# A nanobody against indolethylamine N-methyltransferase

The starting design was a 118-residue nanobody modelled against a tetrapod indolethylamine N-methyltransferase L homeolog. It sat on strands and loops in the C-terminal part of the target sequence. CDR2 supplied much of the contact, while CDR1, CDR3 and the framework met an aspartate-rich stretch.

Target sequence: MYQSMFDPKTYLASFCSFGKGRDRILNFRLQKCFETFGPGGVGGDTLIDIGSGPSIYQLASACESFRNIIATDFTDCNRQEFQKWLNNEPGSFDWSELLQAVCNLEGNRENWREKEDKLRATIKKVLKCDVTKSNPLHPEILPKADCLISALCLEVACKDIDAYKDAVRNITTLLKPGGHLVAIGVFGDSFYKVGKQTFFCLPLDEETVRNTVINAGYTIKELEVFPIDDASLYGDLTDCCANFFLVAKKNLT

Starting nanobody: EVQLVESGGGLVQAGGSLRLSCAASGSTFRSVLMRWYRQAPGKQRELVASINRHNITIYVDSVKGRFTISRDNAENTLYLQMNSLKPEDTAVYYCWDRRGGFGFVDYWGQGTQVTVSS

Computed backbone of the complex, before any changes:
């Protein structure tokens, strides 16, 4: 009997859809992405998304400031769901509401379809990524990127704090000196539910995240914390204490 | 079945300190997430601080650096150390405790009044 533990569609419906109780969290993430890639001026030639999973929301503002986006994930099922959307295949997840919210936030009067077309055109590759490897994209060797974004990847990929420190060091090898790391993460989250399945999450605190990033050779430009102040924001799906949004610049040396 | 009893509230001058306690009663204590909330008259209840079973803490900006949340698993007690109190901290403070298992069950305390005079 062959059985998939992780269902990408159920994940997206639970965590990436408006009207499910997560609206304030989604809006926090989208606002911070817009601020960073728009007025914040983080841009360049290439952005690599570390651990995209099946989701695209973290890229919606970034596609306006980078010529090339490389999406990556560890699992076949996530890359297949992502590629399904990228190819505009029947049954792919409906991002229209979220993409319209991004258009409204940016002040763009164009509809979500134009944003989706731009995003699809900007994503050039979908690669396997293993943050536990010294080259996370092995066997691929790419020119160093101008930016890395990682949304809710390292907390689920790392079994302990030492693995987390190693993963941050490993992904940093993909980034140019002076380039930016953008991280969307959670504090205090020890599990998350997708359908009937419960998955591990590494509980991180702010001190650990700050120290790990600094010790990997970054200057932290911003770390904003969104406390989970209402049980209905996640219900039974997680035990998360807060969301965070981090912008850091890789030191020149 | 779990009861939460807050104590340690009272009247204090601005700049002063108070320590709130929240004692859990009932069965074996095992909290996934604990929080302090507060509600000033005519205001909505707002988060103050959270602590989980791994002792990871979160504070809202208005109390960060002044308040410290902690827990004692052996005594099934949640604490809030409040330093450098301001009149704006005047509120009823509530303990909240989420217990795990098959689904979550959330418990509220009755609240304790904190009044900070200027």

All structures and binding effects here were computed, and none was measured. Numbering is sequential along each chain and follows no antibody scheme. Each mutant was made from, and compared with, the best design so far, called the baseline.

## The CDR2 tip and CDR1

The first mutant was H54V, at a CDR2 histidine that rested against target P203. It was predicted to destabilize the complex severely and was dropped. No reliable binding pose emerged, possibly because a short, branched valine could not cover the proline as a flat ring did.

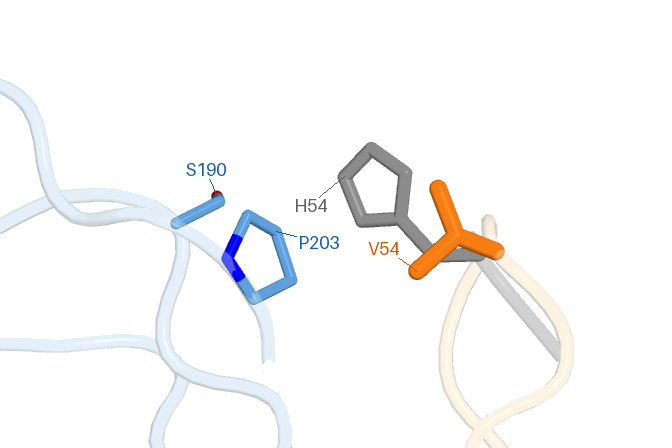
H54V is shown near target S190 and P203, with the old side chain gray, the new one orange and target residues blue. These views use one predicted model apiece and draw its polar contacts as dashes; only those that persist from model to model count as bonds in the text.

R53M replaced an arginine that hydrogen-bonded to target S190 and formed a salt bridge with target D239. The edit was predicted to destabilize the complex, so arginine stayed. The mutant's placement was uncertain, but methionine lacks the charge and hydrogen-bond donors that those partners probably favored.

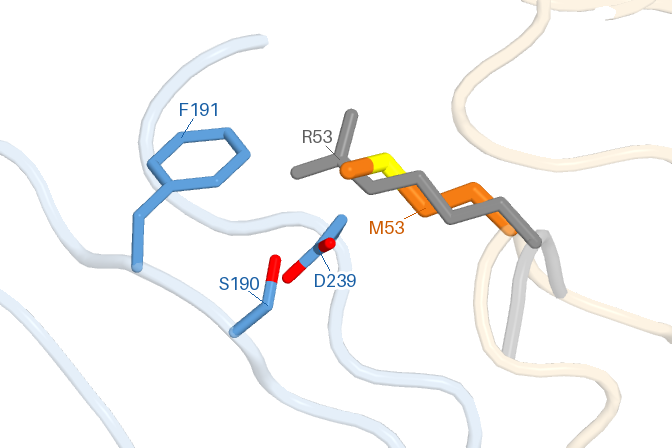
R53M is shown with target S190, F191 and D239.

S31T/V32I changed CDR1, where S31 had no lasting target contact and V32 only grazed target D239. The pair was predicted to stabilize the complex and became the baseline. T31 still made no steady contact, while I32 lay against D239, whose salt bridge to binder R53 disappeared. Isoleucine's extra reach may have improved packing, although neither edit was tested alone.

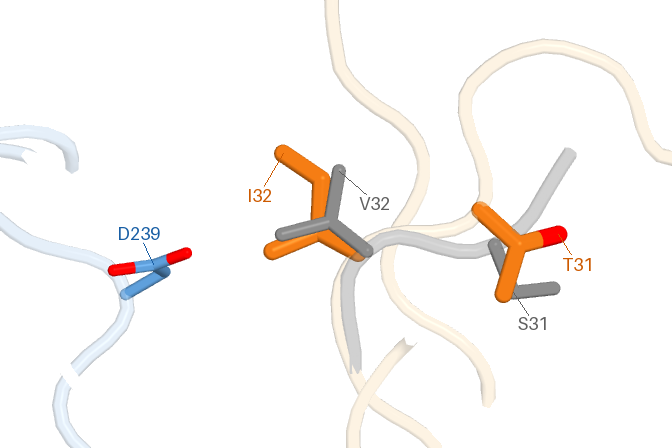
S31T/V32I is shown with target D239.

## Contacts along the target's strands and loops

I58R altered a CDR2 isoleucine nestled against target F187, P227, C241 and A242. A large destabilization was predicted, and the edit was discarded. The mutant could not be placed with confidence. That patch is largely nonpolar and probably offered nothing to compensate for burying a long, charged side chain.

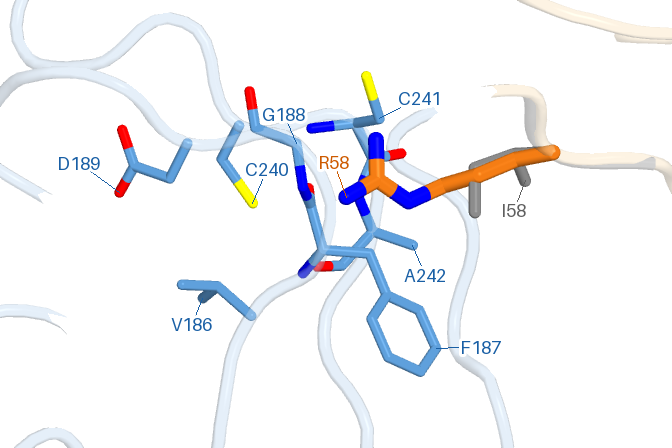
I58R is overlaid on the earlier design's pose, near target F187, C241 and A242.

In R35Q/I56Q, the CDR1 arginine had hydrogen-bonded to the backbone of target I228, and the CDR2 isoleucine had lain across target G188, P203, L204 and D205. Together the edits were predicted to destabilize the complex greatly, and neither was kept. There was no dependable pose to inspect. Glutamine could have been too short at 35, too polar at 56, or both.

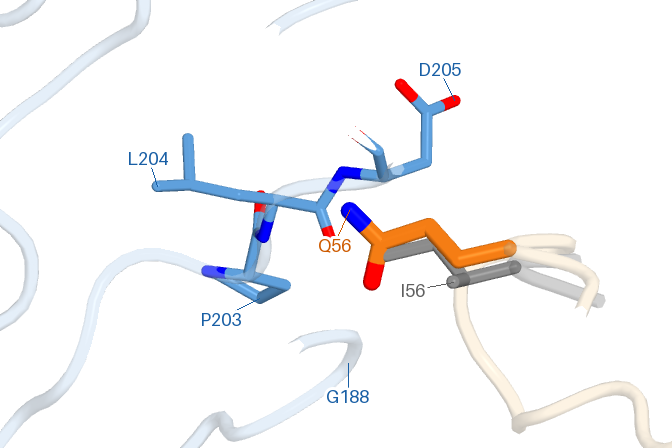
I56Q is shown with target G188, P203, L204 and D205.

## The rings of CDR2 and CDR3

H54Y/F104Q replaced the histidine beside target P203 and a CDR3 phenylalanine that leaned on target F191 and D236. This mutant was predicted to destabilize the complex sharply and was set aside. Its binding mode was unresolved. Removing the ring next to F191 was a plausible cause, but the tyrosine could also have contributed.

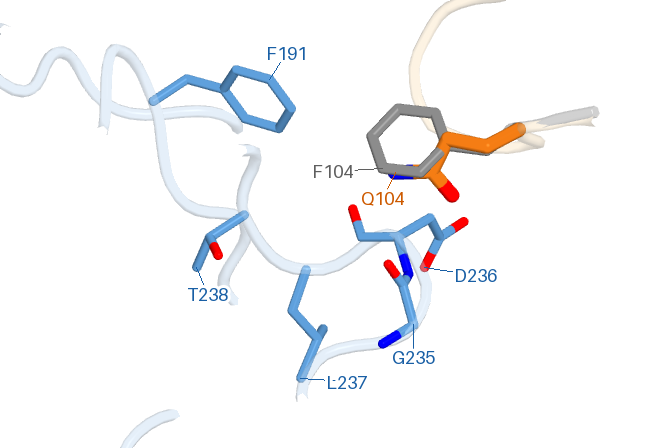
F104Q is overlaid on the earlier design's pose, near target F191, G235 and D236.

F104D changed that same phenylalanine alone. Strong destabilization was predicted, leaving the baseline as it was. Again no trustworthy pose appeared. Aspartate would remove the aromatic contact with target F191 and put a negative charge near target D236, both likely penalties.

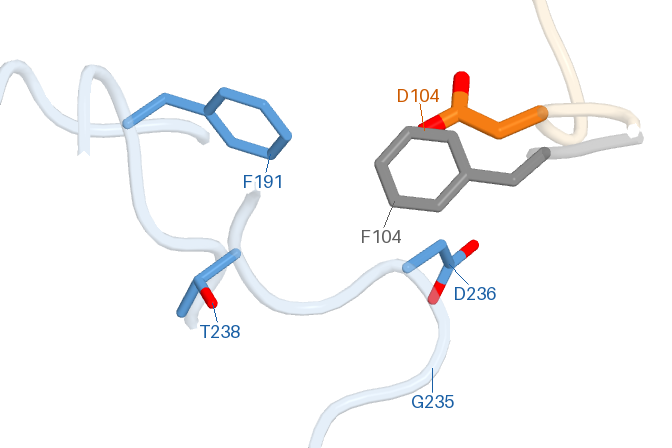
F104D is shown with target F191, G235, D236 and T238.

## CDR2 against the target backbone

N52K replaced an asparagine that hydrogen-bonded to the backbone of target G188 and touched target C241. It was predicted to be highly destabilizing and went no further. The model gave no clear placement. Lysine can donate hydrogen bonds, but it was probably too long for a site so close to the target's main chain.

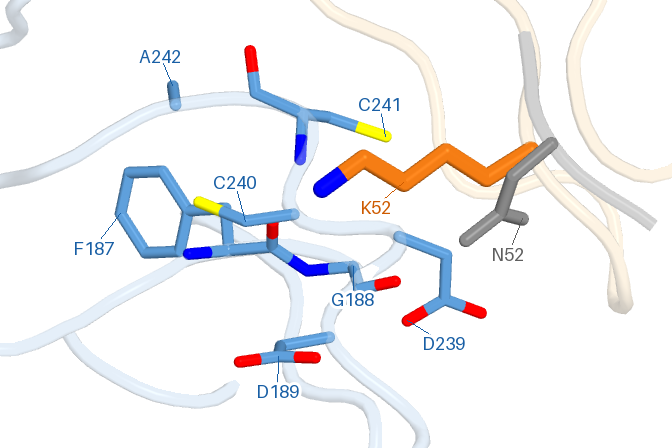
N52K is overlaid on the earlier design's pose, near target G188, D189 and C241.

N52P put proline in place of the same asparagine. This too was predicted to destabilize the complex heavily and was rejected. The pose was again uncertain. Proline is compact, but it cannot donate a hydrogen bond to target G188 and may also have distorted CDR2.

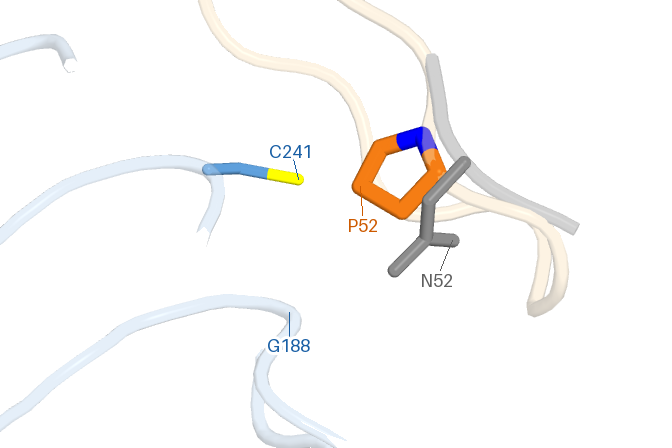
N52P is overlaid on the earlier design's pose, near target G188 and C241.

## The CDR2 tip and the CDR3 loop

H54F/T57I combined an edit at the histidine touching target P203 with one at a threonine that had no steady target contact. The prediction was a more stable complex, and both edits joined the baseline. F54 covered target S190 as well as P203, while I57 made no lasting contact. A nonpolar ring suits proline's hydrocarbon surface, making F54 the likelier contributor, though it was not isolated. The earlier tyrosine had been paired with F104Q, so it gave no clean comparison.

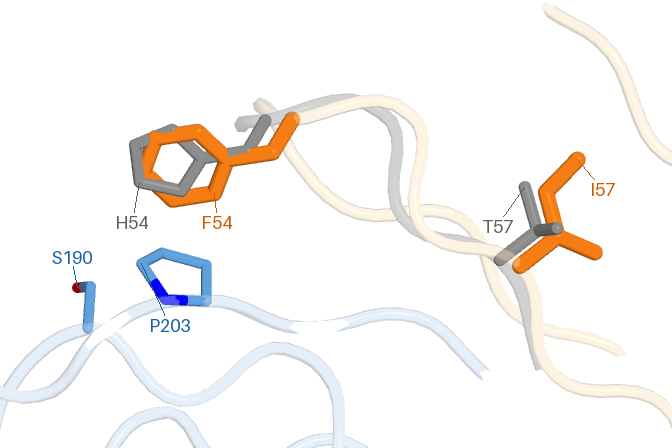
H54F/T57I is shown with target S190 and P203.

G100E added an acidic side chain at a CDR3 glycine with no persistent target contact. It was predicted to stabilize the complex and was carried forward. E100 made no steady contact either, so the contacts did not explain the gain.

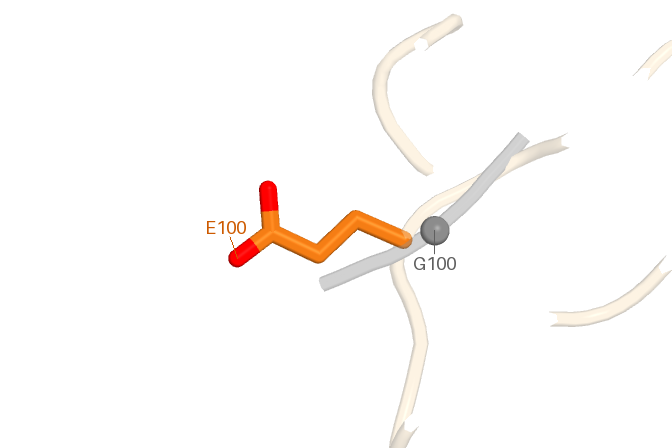
G100E is shown with no target residue close enough to be drawn.

F54H/F104W restored histidine where phenylalanine had covered target S190 and P203, and enlarged the ring that met target F191 and D236. A much less stable complex was predicted, so both phenylalanines stayed. H54 touched only P203. W104 kept the old contacts and also reached target G235, T238 and D239, while binder R53 regained its salt bridge. More contact was therefore no guarantee of predicted stability. The loss could have come from reduced coverage at 54, an awkward tryptophan fit, or both.

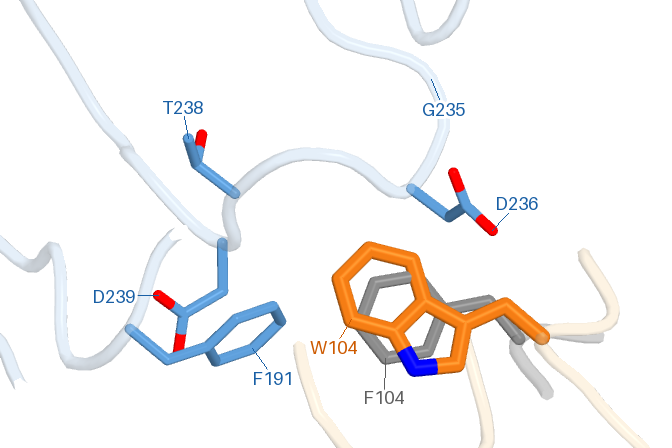
F104W is shown with target F191, G235, D236, T238 and D239.

## Around target C241 and the aspartate-rich stretch

L33E changed a CDR1 leucine that only brushed target C241. This edit was predicted to stabilize the complex and entered the baseline. E33 touched C241 just as lightly, but contacts shifted elsewhere. Binder R53 recovered its salt bridge with target D239, binder W96 met target A231, and binder F104 reached D239. Meanwhile, binder R98 lost its hydrogen bond to the backbone of target G235. The benefit therefore seemed indirect, perhaps a resettling of nearby side chains.

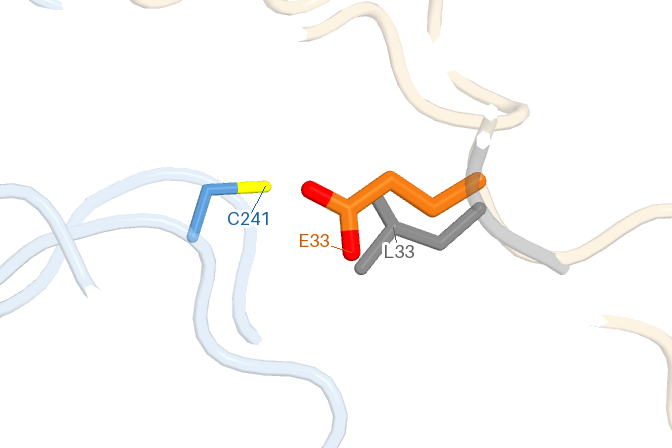
L33E is shown with target C241.

R35S/R53K replaced two arginines, one bonded to the backbone of target I228 and the other to target S190 and D239. The pair was predicted to destabilize the complex substantially and was not retained. S35 had no steady contact, K53 barely reached its former partners, and binder W96 lost target A231. Positive charge alone did not preserve the bonds at 53, suggesting that arginine's reach and forked tip mattered, although the two edits' costs could not be separated.

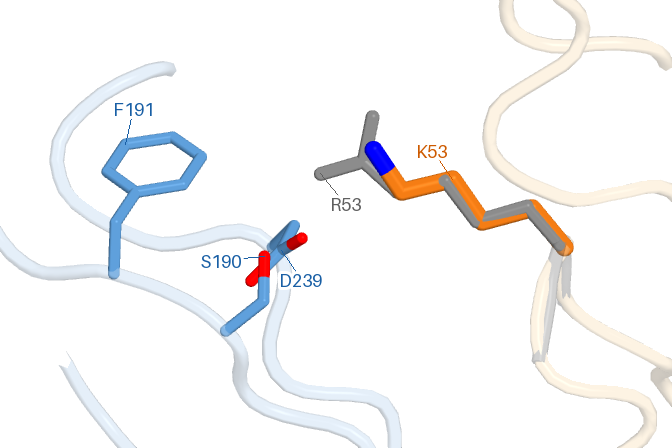
R53K is shown with target S190, F191 and D239.

N52I put a branched hydrophobic residue in place of the asparagine at target G188 and C241. Once more, a major destabilization was predicted, and asparagine stayed. No convincing pose was found. Taken with lysine and proline, this suggested that the site needed both compact size and a hydrogen-bond donor.

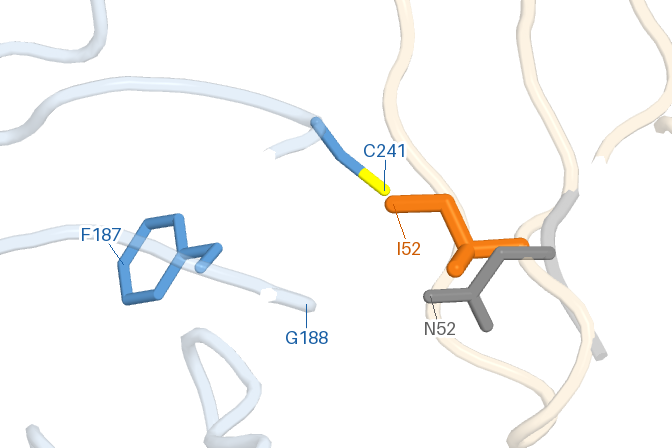
N52I is overlaid on the earlier design's pose, near target F187, G188 and C241.

G103N added a side chain at a CDR3 glycine that skimmed target D236. It was predicted to leave the complex about as stable as before, and the baseline kept glycine. N103 made fuller contact with D236, but apparently gained too little from it to matter.

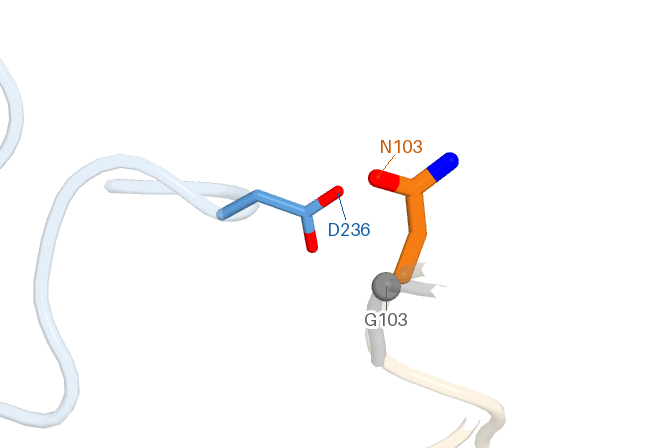
G103N is shown with target D236.

## What this target wants from a binder

The best design was the L33E mutant, carrying S31T/V32I/L33E/H54F/T57I/G100E in all. It had a confidently modelled interface and was predicted to form a far more stable complex than the starting nanobody.

Final nanobody: EVQLVESGGGLVQAGGSLRLSCAASGSTFRTIEMRWYRQAPGKQRELVASINRFNIIIYVDSVKGRFTISRDNAENTLYLQMNSLKPEDTAVYYCWDRREGFGFVDYWGQGTQVTVSS

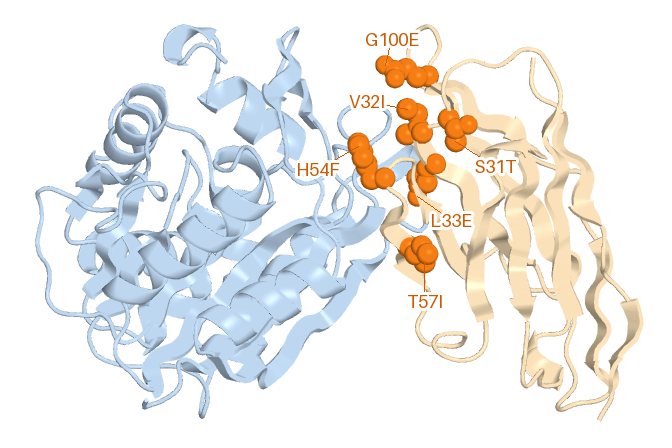
The final complex is shown with the target pale blue, the binder pale orange and side chains that differ from the start as orange spheres.

The predictions favored a CDR2 with asparagine at 52 for the backbone of target G188, arginine at 53 for target S190 and D239, and isoleucine at 58 for the nonpolar patch around target F187. Phenylalanine at 104 suited target F191. Evidence from paired edits also favored binder F54 and I56 near target P203, I32 near target D239, and R35 for the backbone of target I228.

In the framework, Y37 and L47 met target D229 and K64 paired with target E206, but none was varied. Binder E33 and E100 were favored without forming clear bonds to the target.

The predictions argued against charge at 58, acid at 104, valine at 54, and replacing N52 or R53 with any residue tried. They favored keeping those close chemical matches over simply adding contact.